Improving a minibinder against a Bacteroidota DUF5063 protein

The starting design is a helical minibinder of 75 residues that rests its third and fourth helices against a mostly helical surface of its target, a DUF5063 domain-containing protein from Bacteroidota.

Target sequence: MTEDNLNKIKSTQVLELIRVAHEFCIYTEEIENKDIMDLLSFYQKVLPLLYLKGSLMPDIKVSDTSFNERFVTEEHWEKIYMSLKTKLGDDDFFWHADENNELIKLSVADYMADIYQDMKDFVVLFQKDRLAAKENAIFSIKKYHAIHWGPRLTDILPVFHKLLFAKEIALNEETDI

Starting binder sequence: GYFTEEEIYDKLEEYKGKSAKEKIEIVVDLIKDEFDEEEVEFIREELYLAEDLFGAGKLTIEKLAKIAAFIMEII

Backbone model:
């Protein structure tokens, strides 16, 4: 078990996901300093990549579930939320069909802050000097791909695609006659 | 991490206006004596991939060093 888990921790699949997660966090922590077109382009690229790498995560047995400390506080979450909400303005909302097929209005920034929470907790936990912490990080990020950050990601990705190309069209028309 | 604040920002003025490739090679030069050739090449490739995600020229030397230090820690 321990040797098998060490192989998984060092596997290409795990290293690729955590690298992308780390870069996603670096970018997301500085949203307030980003131009809107740059932001739309970055997320249009990084979100599909993050989703794909998450789908490749191995199953892992956790030797000690107590090494599962969270990092992101409500204050951290709110900063990300407010930063993206401000950048998107009126574009922050999308329609979501609930379990009764009724449309509810949800926030892109809210979902992105939730994704950030999962990514940042993964990165911080994986960096700890405990084998069990790395096991918990891999187990949790795979689980949350299925039930939390994965479905949130797929719900907001179309918004970034549509906004990016709508704004590119508008800019091209602005420079015409 | 693997780089001190002094090493990085003593160099910042000297490296203003460098291309993305030049900045990546500067970061690689700082670490190349600590790792074998395969590890150095892996880190170089990862920095070019990060450049593709962030956009050409958008990553500062500070950010490139931060990304490199993280990769070095996990490999």
């Amino acid at each position: 078990m321990t040797e098998d888990n060490l192989n998984k921790i060092k596997s290409t699949q795990v290293l690729e996901l955590i690298r992308v997660a780390h870069e996603f966090c670096i970018y997301t922590e500085e949203i307030e300093n980003k131009d809107i077109m740059d932001l739309l382009s970055f997320y249009q690229k990084v979100l599909p990549l993050l989703y794909l790498k998450g789908s490749l995560m191995p199953d892992i047995k956790v030797s000690d579930t107590s090494f599962n400390e969270r990092f992101v506080t409500e204050e951290h979450w709110e900063k990300i939320y407010m930063s993206l909400k401000t950048k998107l303005g009126d574009d922050d909302f999308f329609w979501h069909a609930d379990e009764n097929n009724e449309l509810i209005k949800l926030s892109v920034a809210d979902y992105m802050a939730d994704i950030y929470q999962d990514m940042k907790d993964f990165v911080v936990l994986f960096q700890k000097d405990r084998l069990a912490a790395k096991e918990n990080a891999i187990f949790s990020i795979k689980k949350y791909h299925a039930i939390h950050w994965g479905p949130r990601l797929t719900d907001i990705l179309p918004v970034f695609h549509k906004l990016l190309f709508a704004k590119e069209i508008a800019l091209n028309e602005e420079t015409d006659i | 991490g693997y780089f001190t604040e002094e090493e990085i920002y003593d160099k910042l003025e000297e490296y203003k206006g460098k291309s993305a490739k030049e900045k990546i090679e500067i970061v690689v030069d700082l670490i190349k004596d600590e790792f074998d050739e395969e590890e150095v090449e892996f880190i170089r490739e990862e920095l070019y991939l990060a450049e593709d995600l962030f956009g050409a020229g958008k990553l500062t030397i500070e950010k490139l060093a931060k990304i490199a230090a993280f990769i070095m820690e996990i490999i």

All structures and binding effects described here come from computation, and none is an experimental measurement.

On binder helix 3, E46 forms a salt bridge with target R19, the backbones of D52 and L53 hydrogen-bond to target K45, and F54 lies among target E23, I26, Y27 and F42. The binder's loop residue K58 pairs with target D38. On helix 4, K63 pairs with target E30, F70 sits against target I18, H22, V123 and Q127, and I74 meets target L15 and F126. Both chains have an F42 and an L49, but mutations always refer to the binder. Each variant is compared with the baseline, the best design up to that point.

The first variant, E46Q, ranks worse than the start. Glutamine still lies against target R19 and hydrogen-bonds to it, but a neutral amide cannot form a salt bridge. In this setting the lost charge pair probably outweighs a new contact between binder L53 and target V46.

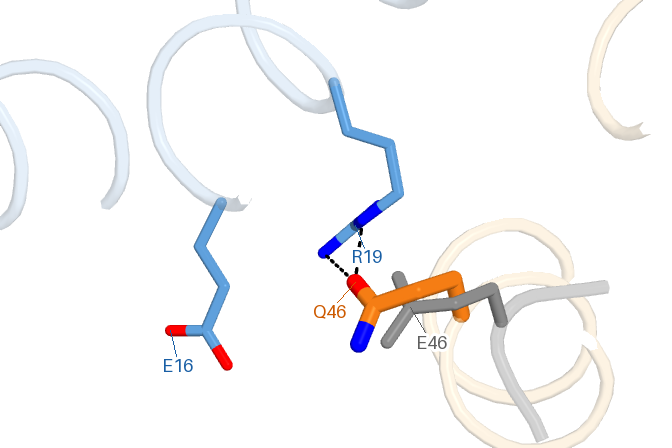
E46Q near target E16 and R19, with the old side chain in gray, the new one in orange and target residues in blue. Throughout, dashed lines are the polar contacts of just the one model drawn; some don't hold up in repeat predictions, and the text doesn't count them.

Combining L53E, F54K and I75R is predicted to be strongly deleterious. The model cannot place this binder with confidence, so there are no new contacts to read. Three hydrophobic side chains become charged at once, including the leucine that touched target L49.

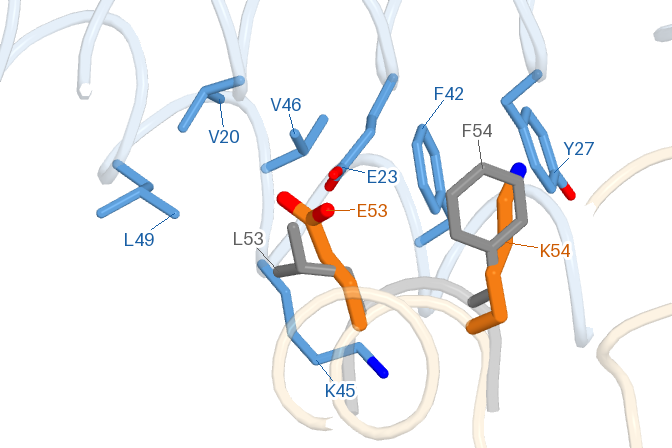
F54K and L53E, laid onto the baseline pose, with target E23, Y27, F42, K45, V46 and L49.

F54K alone ranks far better and becomes the baseline. Lysine gives up the ring's contacts with target E23, I26, Y27 and F42, and makes only a backbone hydrogen bond to target K45. Elsewhere, binder F42 gains target L15 and E16, K63 trades target I26 and E30 for a salt bridge with E23, and E46 comes close to the like charge of target E16. The lysine's own contacts do not explain the gain, which may come from the binder settling differently. The previous failure now points toward L53E, I75R or the combination.

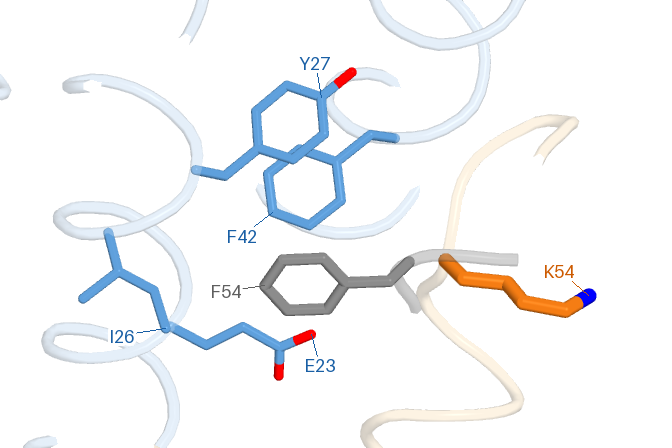
F54K with target E23, I26, Y27 and F42.

Together, E46Q, K54Y and K63A are predicted to be beneficial, and all three are carried into the new baseline. Tyrosine puts an aromatic ring back against target E23, Y27 and F42. Glutamine exchanges the salt bridge to target R19 for a hydrogen bond and removes the like-charge approach to target E16, while alanine gives up the bridge to target E23. Binder K58 pairs with target D38, replacing contacts from A56 and G57. No single mutation can take the credit, but one that hurt alone can evidently belong to a better design in another context.

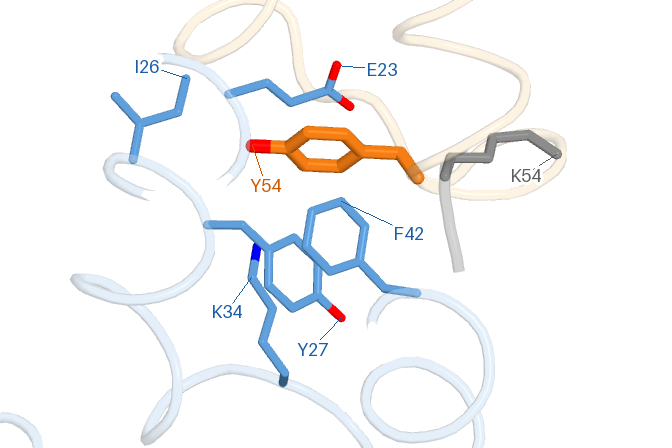
K54Y with target E23, I26, Y27, K34 and F42.

The variant carrying F42D, F70L and I71Y ranks far worse. It yields no reliable bound structure. It removes the rings that covered target L15 and the site around target I18 and H22, and adds bulk beside target R19; any of these could be responsible.

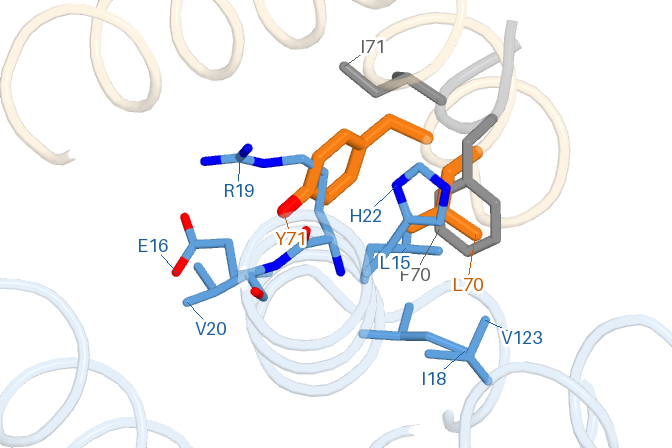
F70L and I71Y, laid onto the baseline pose, with target L15, E16, I18, R19, H22 and V123.

On its own, F42K is predicted to be highly deleterious. Again the binding arrangement is uncertain. Lysine might seem a good partner for target E16, but the phenylalanine also covered target L15, and its broad nonpolar face appears to matter more than a possible charge pair.

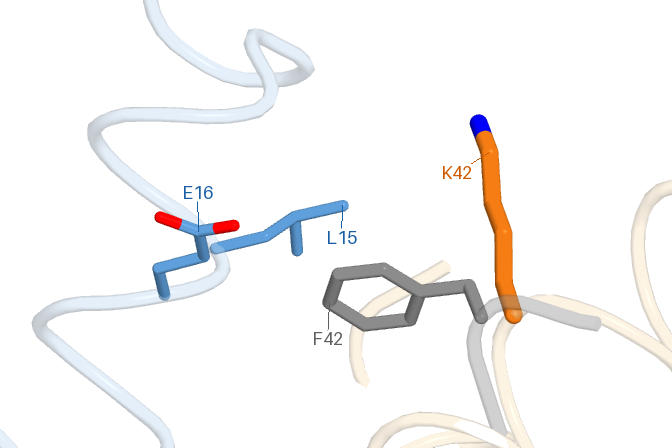
F42K with target L15 and E16.

With F42L, Q46I and A63V, the design ranks much worse. Leucine keeps target L15 but no longer reaches E16, and isoleucine touches target R19 without being able to hydrogen-bond to it. Valine gains contact with target I26, yet binder L49 and L53 lose packing. Hydrophobicity alone does not seem to preserve the fit.

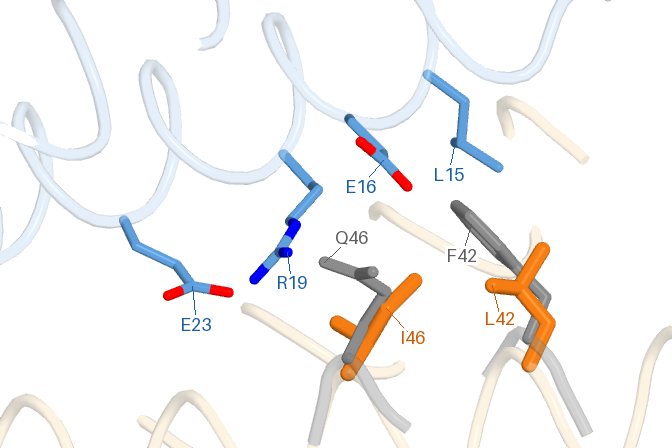
Q46I and F42L with target L15, E16, R19 and E23.

K66H ranks far below the baseline. The lysine lay against target I26, whereas histidine finds no lasting partner, and binder L53, K58 and I67 each lose a contact too. Lysine's long, flexible carbon chain probably supplies packing that a short polar ring cannot.

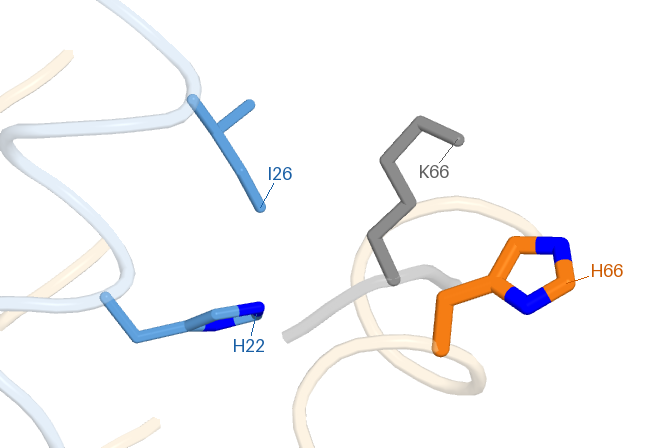
K66H with target H22 and I26.

A large deleterious effect is predicted for K66D, F70L and I75L together. No dependable pose emerges. Aspartate lacks the carbon chain that reached target I26, and leucine offers less surface than the ring at position 70, but their effects cannot be separated.

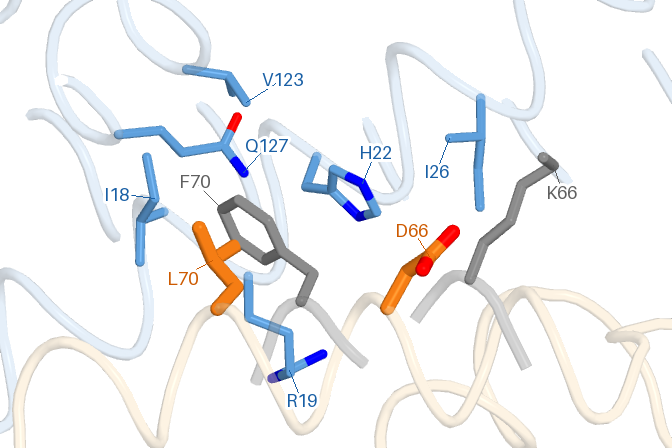
F70L and K66D with target I18, R19, H22, I26, V123 and Q127.

Introducing A50R, Y54T and K66Y gives a far worse ranking. The model is unsure where this binder sits. Arginine may crowd the spot where alanine only grazed target R19 and E23, and the side chains that met target Y27 and I26 are replaced as well.

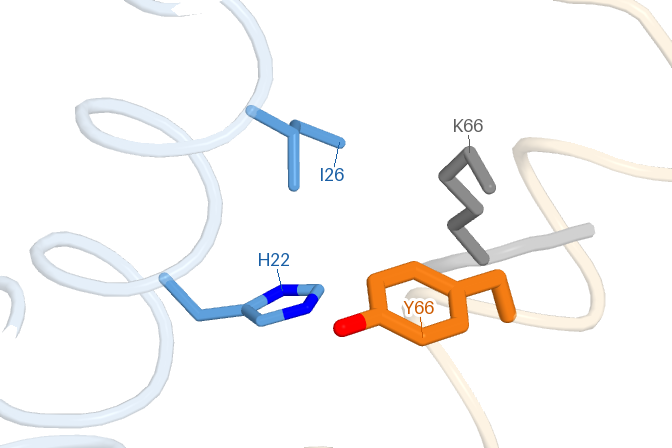
K66Y, laid onto the baseline pose, with target H22 and I26.

The single mutation Y54M is predicted to be strongly deleterious. Methionine still touches target Y27 and F42 but loses E23, while binder K58, K66 and I67 also shed contacts. In this baseline, tyrosine's size and shape may help seat both helices.

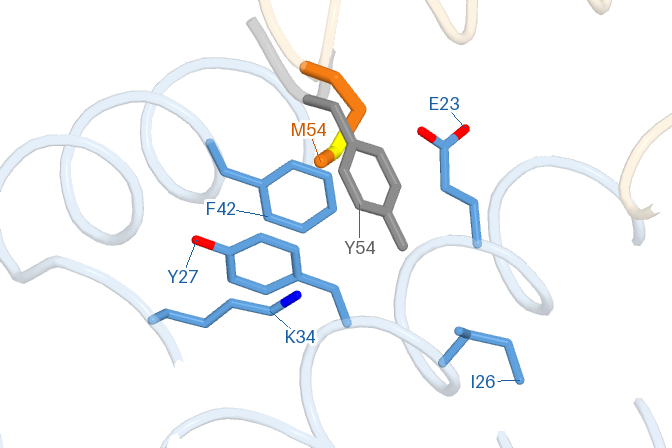
Y54M with target E23, I26, Y27, K34 and F42.

The combination of F42R, A63G and E73M ranks far worse. Arginine fails to hold target L15 or E16, echoing the result with lysine. Methionine stays against target Q127 but loses the hydrogen bond glutamate made, and binder I74 loses its backbone bond to target K10. Glycine may also loosen helix 4.

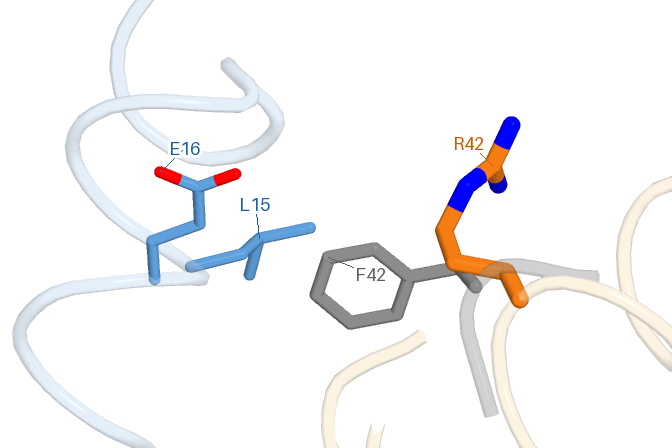
F42R with target L15 and E16.

For L49I, Y54F and E73K, the prediction is markedly deleterious. Phenylalanine and lysine keep their predecessors' partners, but isoleucine leaves target L49 for R19, and binder L53, K58 and I67 lose packing. These shifts suggest an altered fit without showing which mutation causes it.

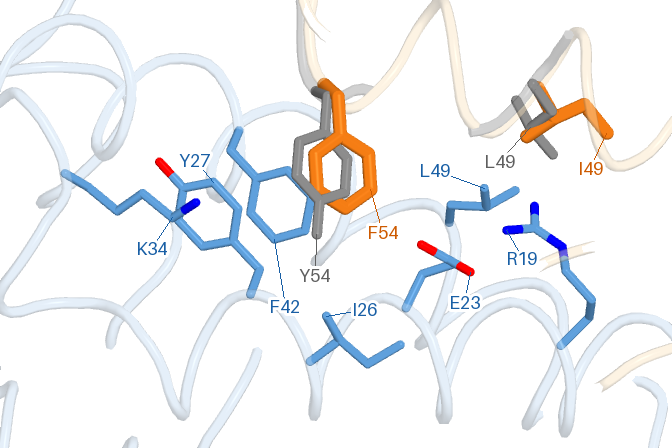
Y54F and L49I with target R19, E23, I26, Y27, K34, F42 and L49.

L53I ranks much worse. Leucine's side chain touched target E23, F42, K45, V46 and L49; isoleucine keeps only F42 and L49, along with the backbone bond to K45. The two are isomers, so shape is the likely cause: branching next to the backbone seems to fill this site poorly.

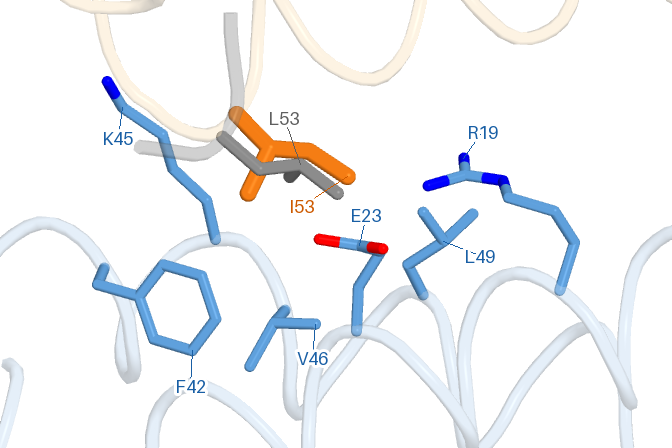
L53I with target R19, E23, F42, K45, V46 and L49.

The set K11E, V28I and I67R is predicted to be very deleterious. Positions 11 and 28 stay out of the interface, while arginine keeps target E23 and I26 and adds a salt bridge to E23. However, binder Q46 loses its hydrogen bond to target R19, and binder L53 parts from target L49. The contacts leave the size of the drop unexplained, but a new salt bridge clearly does not ensure a better ranking.

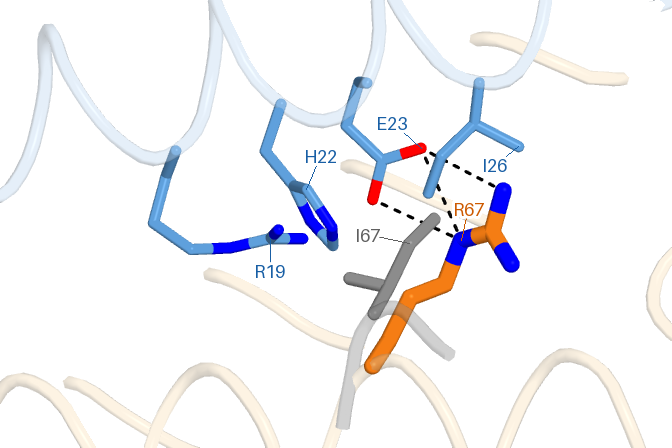
I67R with target R19, H22, E23 and I26.

With Y54H, the binder ranks far worse. Histidine keeps target E23, Y27 and F42 and even hydrogen-bonds to E23, but binder Q46 loses its bond to target R19, and L53 and K58 lose packing. As with methionine, the cost may lie in how the rest of the binder sits.

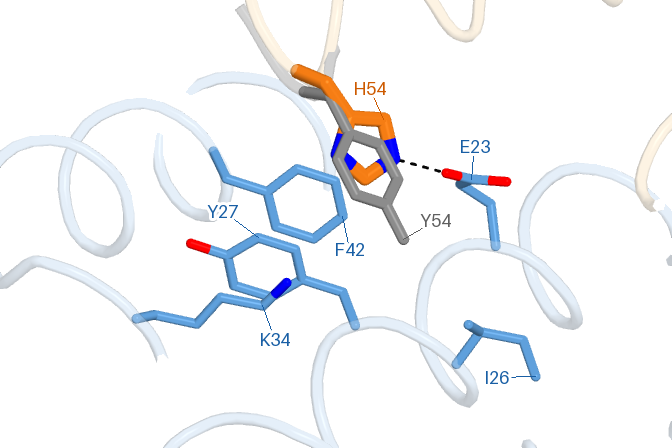
Y54H with target E23, I26, Y27, K34 and F42.

D52Y, Y54S and I74V jointly rank far below the baseline. The new tyrosine adds packing against target K45, but serine only brushes target E23 and F42. Valine keeps target F126 while losing L15 and the backbone bond to K10. The smaller side chains probably leave both sites underfilled.

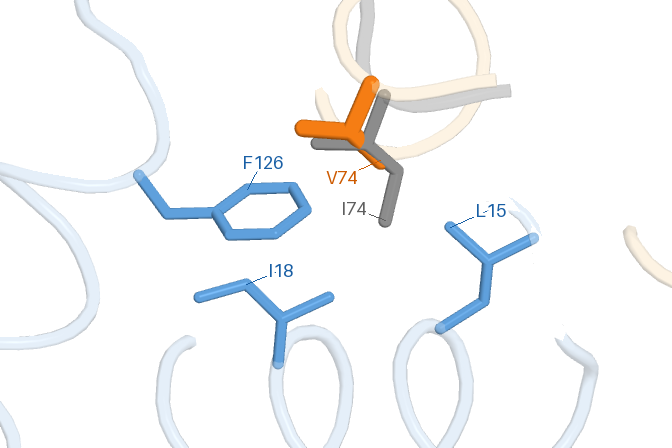
I74V with target L15, I18 and F126.

A variant with F42Y, A50Q and K58Q is predicted to be strongly deleterious. Its placement is too uncertain to interpret. It adds a hydroxyl near target L15, enlarges position 50 and removes the charge that paired with target D38, and none of these is tested alone.

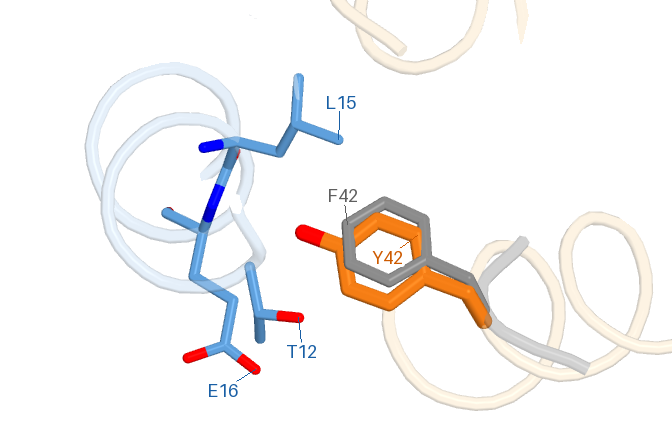
F42Y, laid onto the baseline pose, with target T12, L15 and E16.

The best design overall carries E46Q, F54Y and K63A relative to the start. It ranks far better than the starting design, and its interface is predicted with confidence.

Final binder sequence: GYFTEEEIYDKLEEYKGKSAKEKIEIVVDLIKDEFDEEEVEFIREQLYLAEDLYGAGKLTIEALAKIAAFIMEII

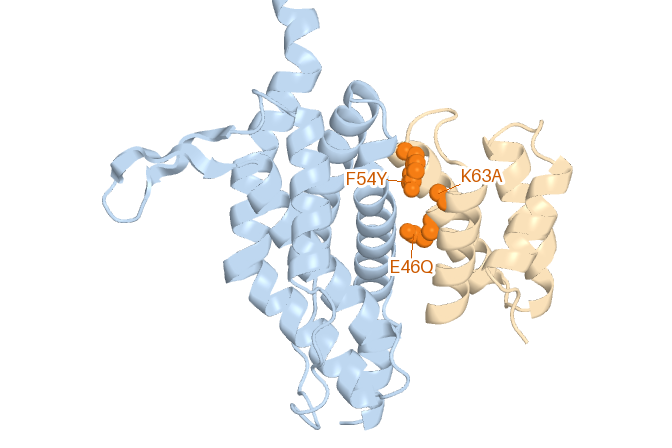
The final complex, with the target in pale blue, the binder in pale orange and the side chains that differ from the start as orange spheres.

Against this target, the predictions favor closely fitted packing along binder helices 3 and 4. Single mutations give the firmest evidence: phenylalanine at binder position 42 over target L15 and E16, leucine at 53 against target F42, V46 and L49, and lysine at 66 along target I26. Position 54 depends on context, since lysine outranks phenylalanine in the starting design, while tyrosine, against target E23, Y27 and F42, far outranks methionine and histidine in the final one. Glutamine at 46 beside target R19 is favored only in company with the other mutations.

The best model also keeps a small alanine at 50, hydrophobic I67, F70, I71 and I74 along helix 4, K58 paired with target D38, and E73 hydrogen-bonded to target Q127, although these are tested only in combinations. The predictions disfavor charge at binder position 42, branching near the backbone at 53, smaller side chains at 54 in the final setting, and new polar contacts that come at the expense of the surrounding fit.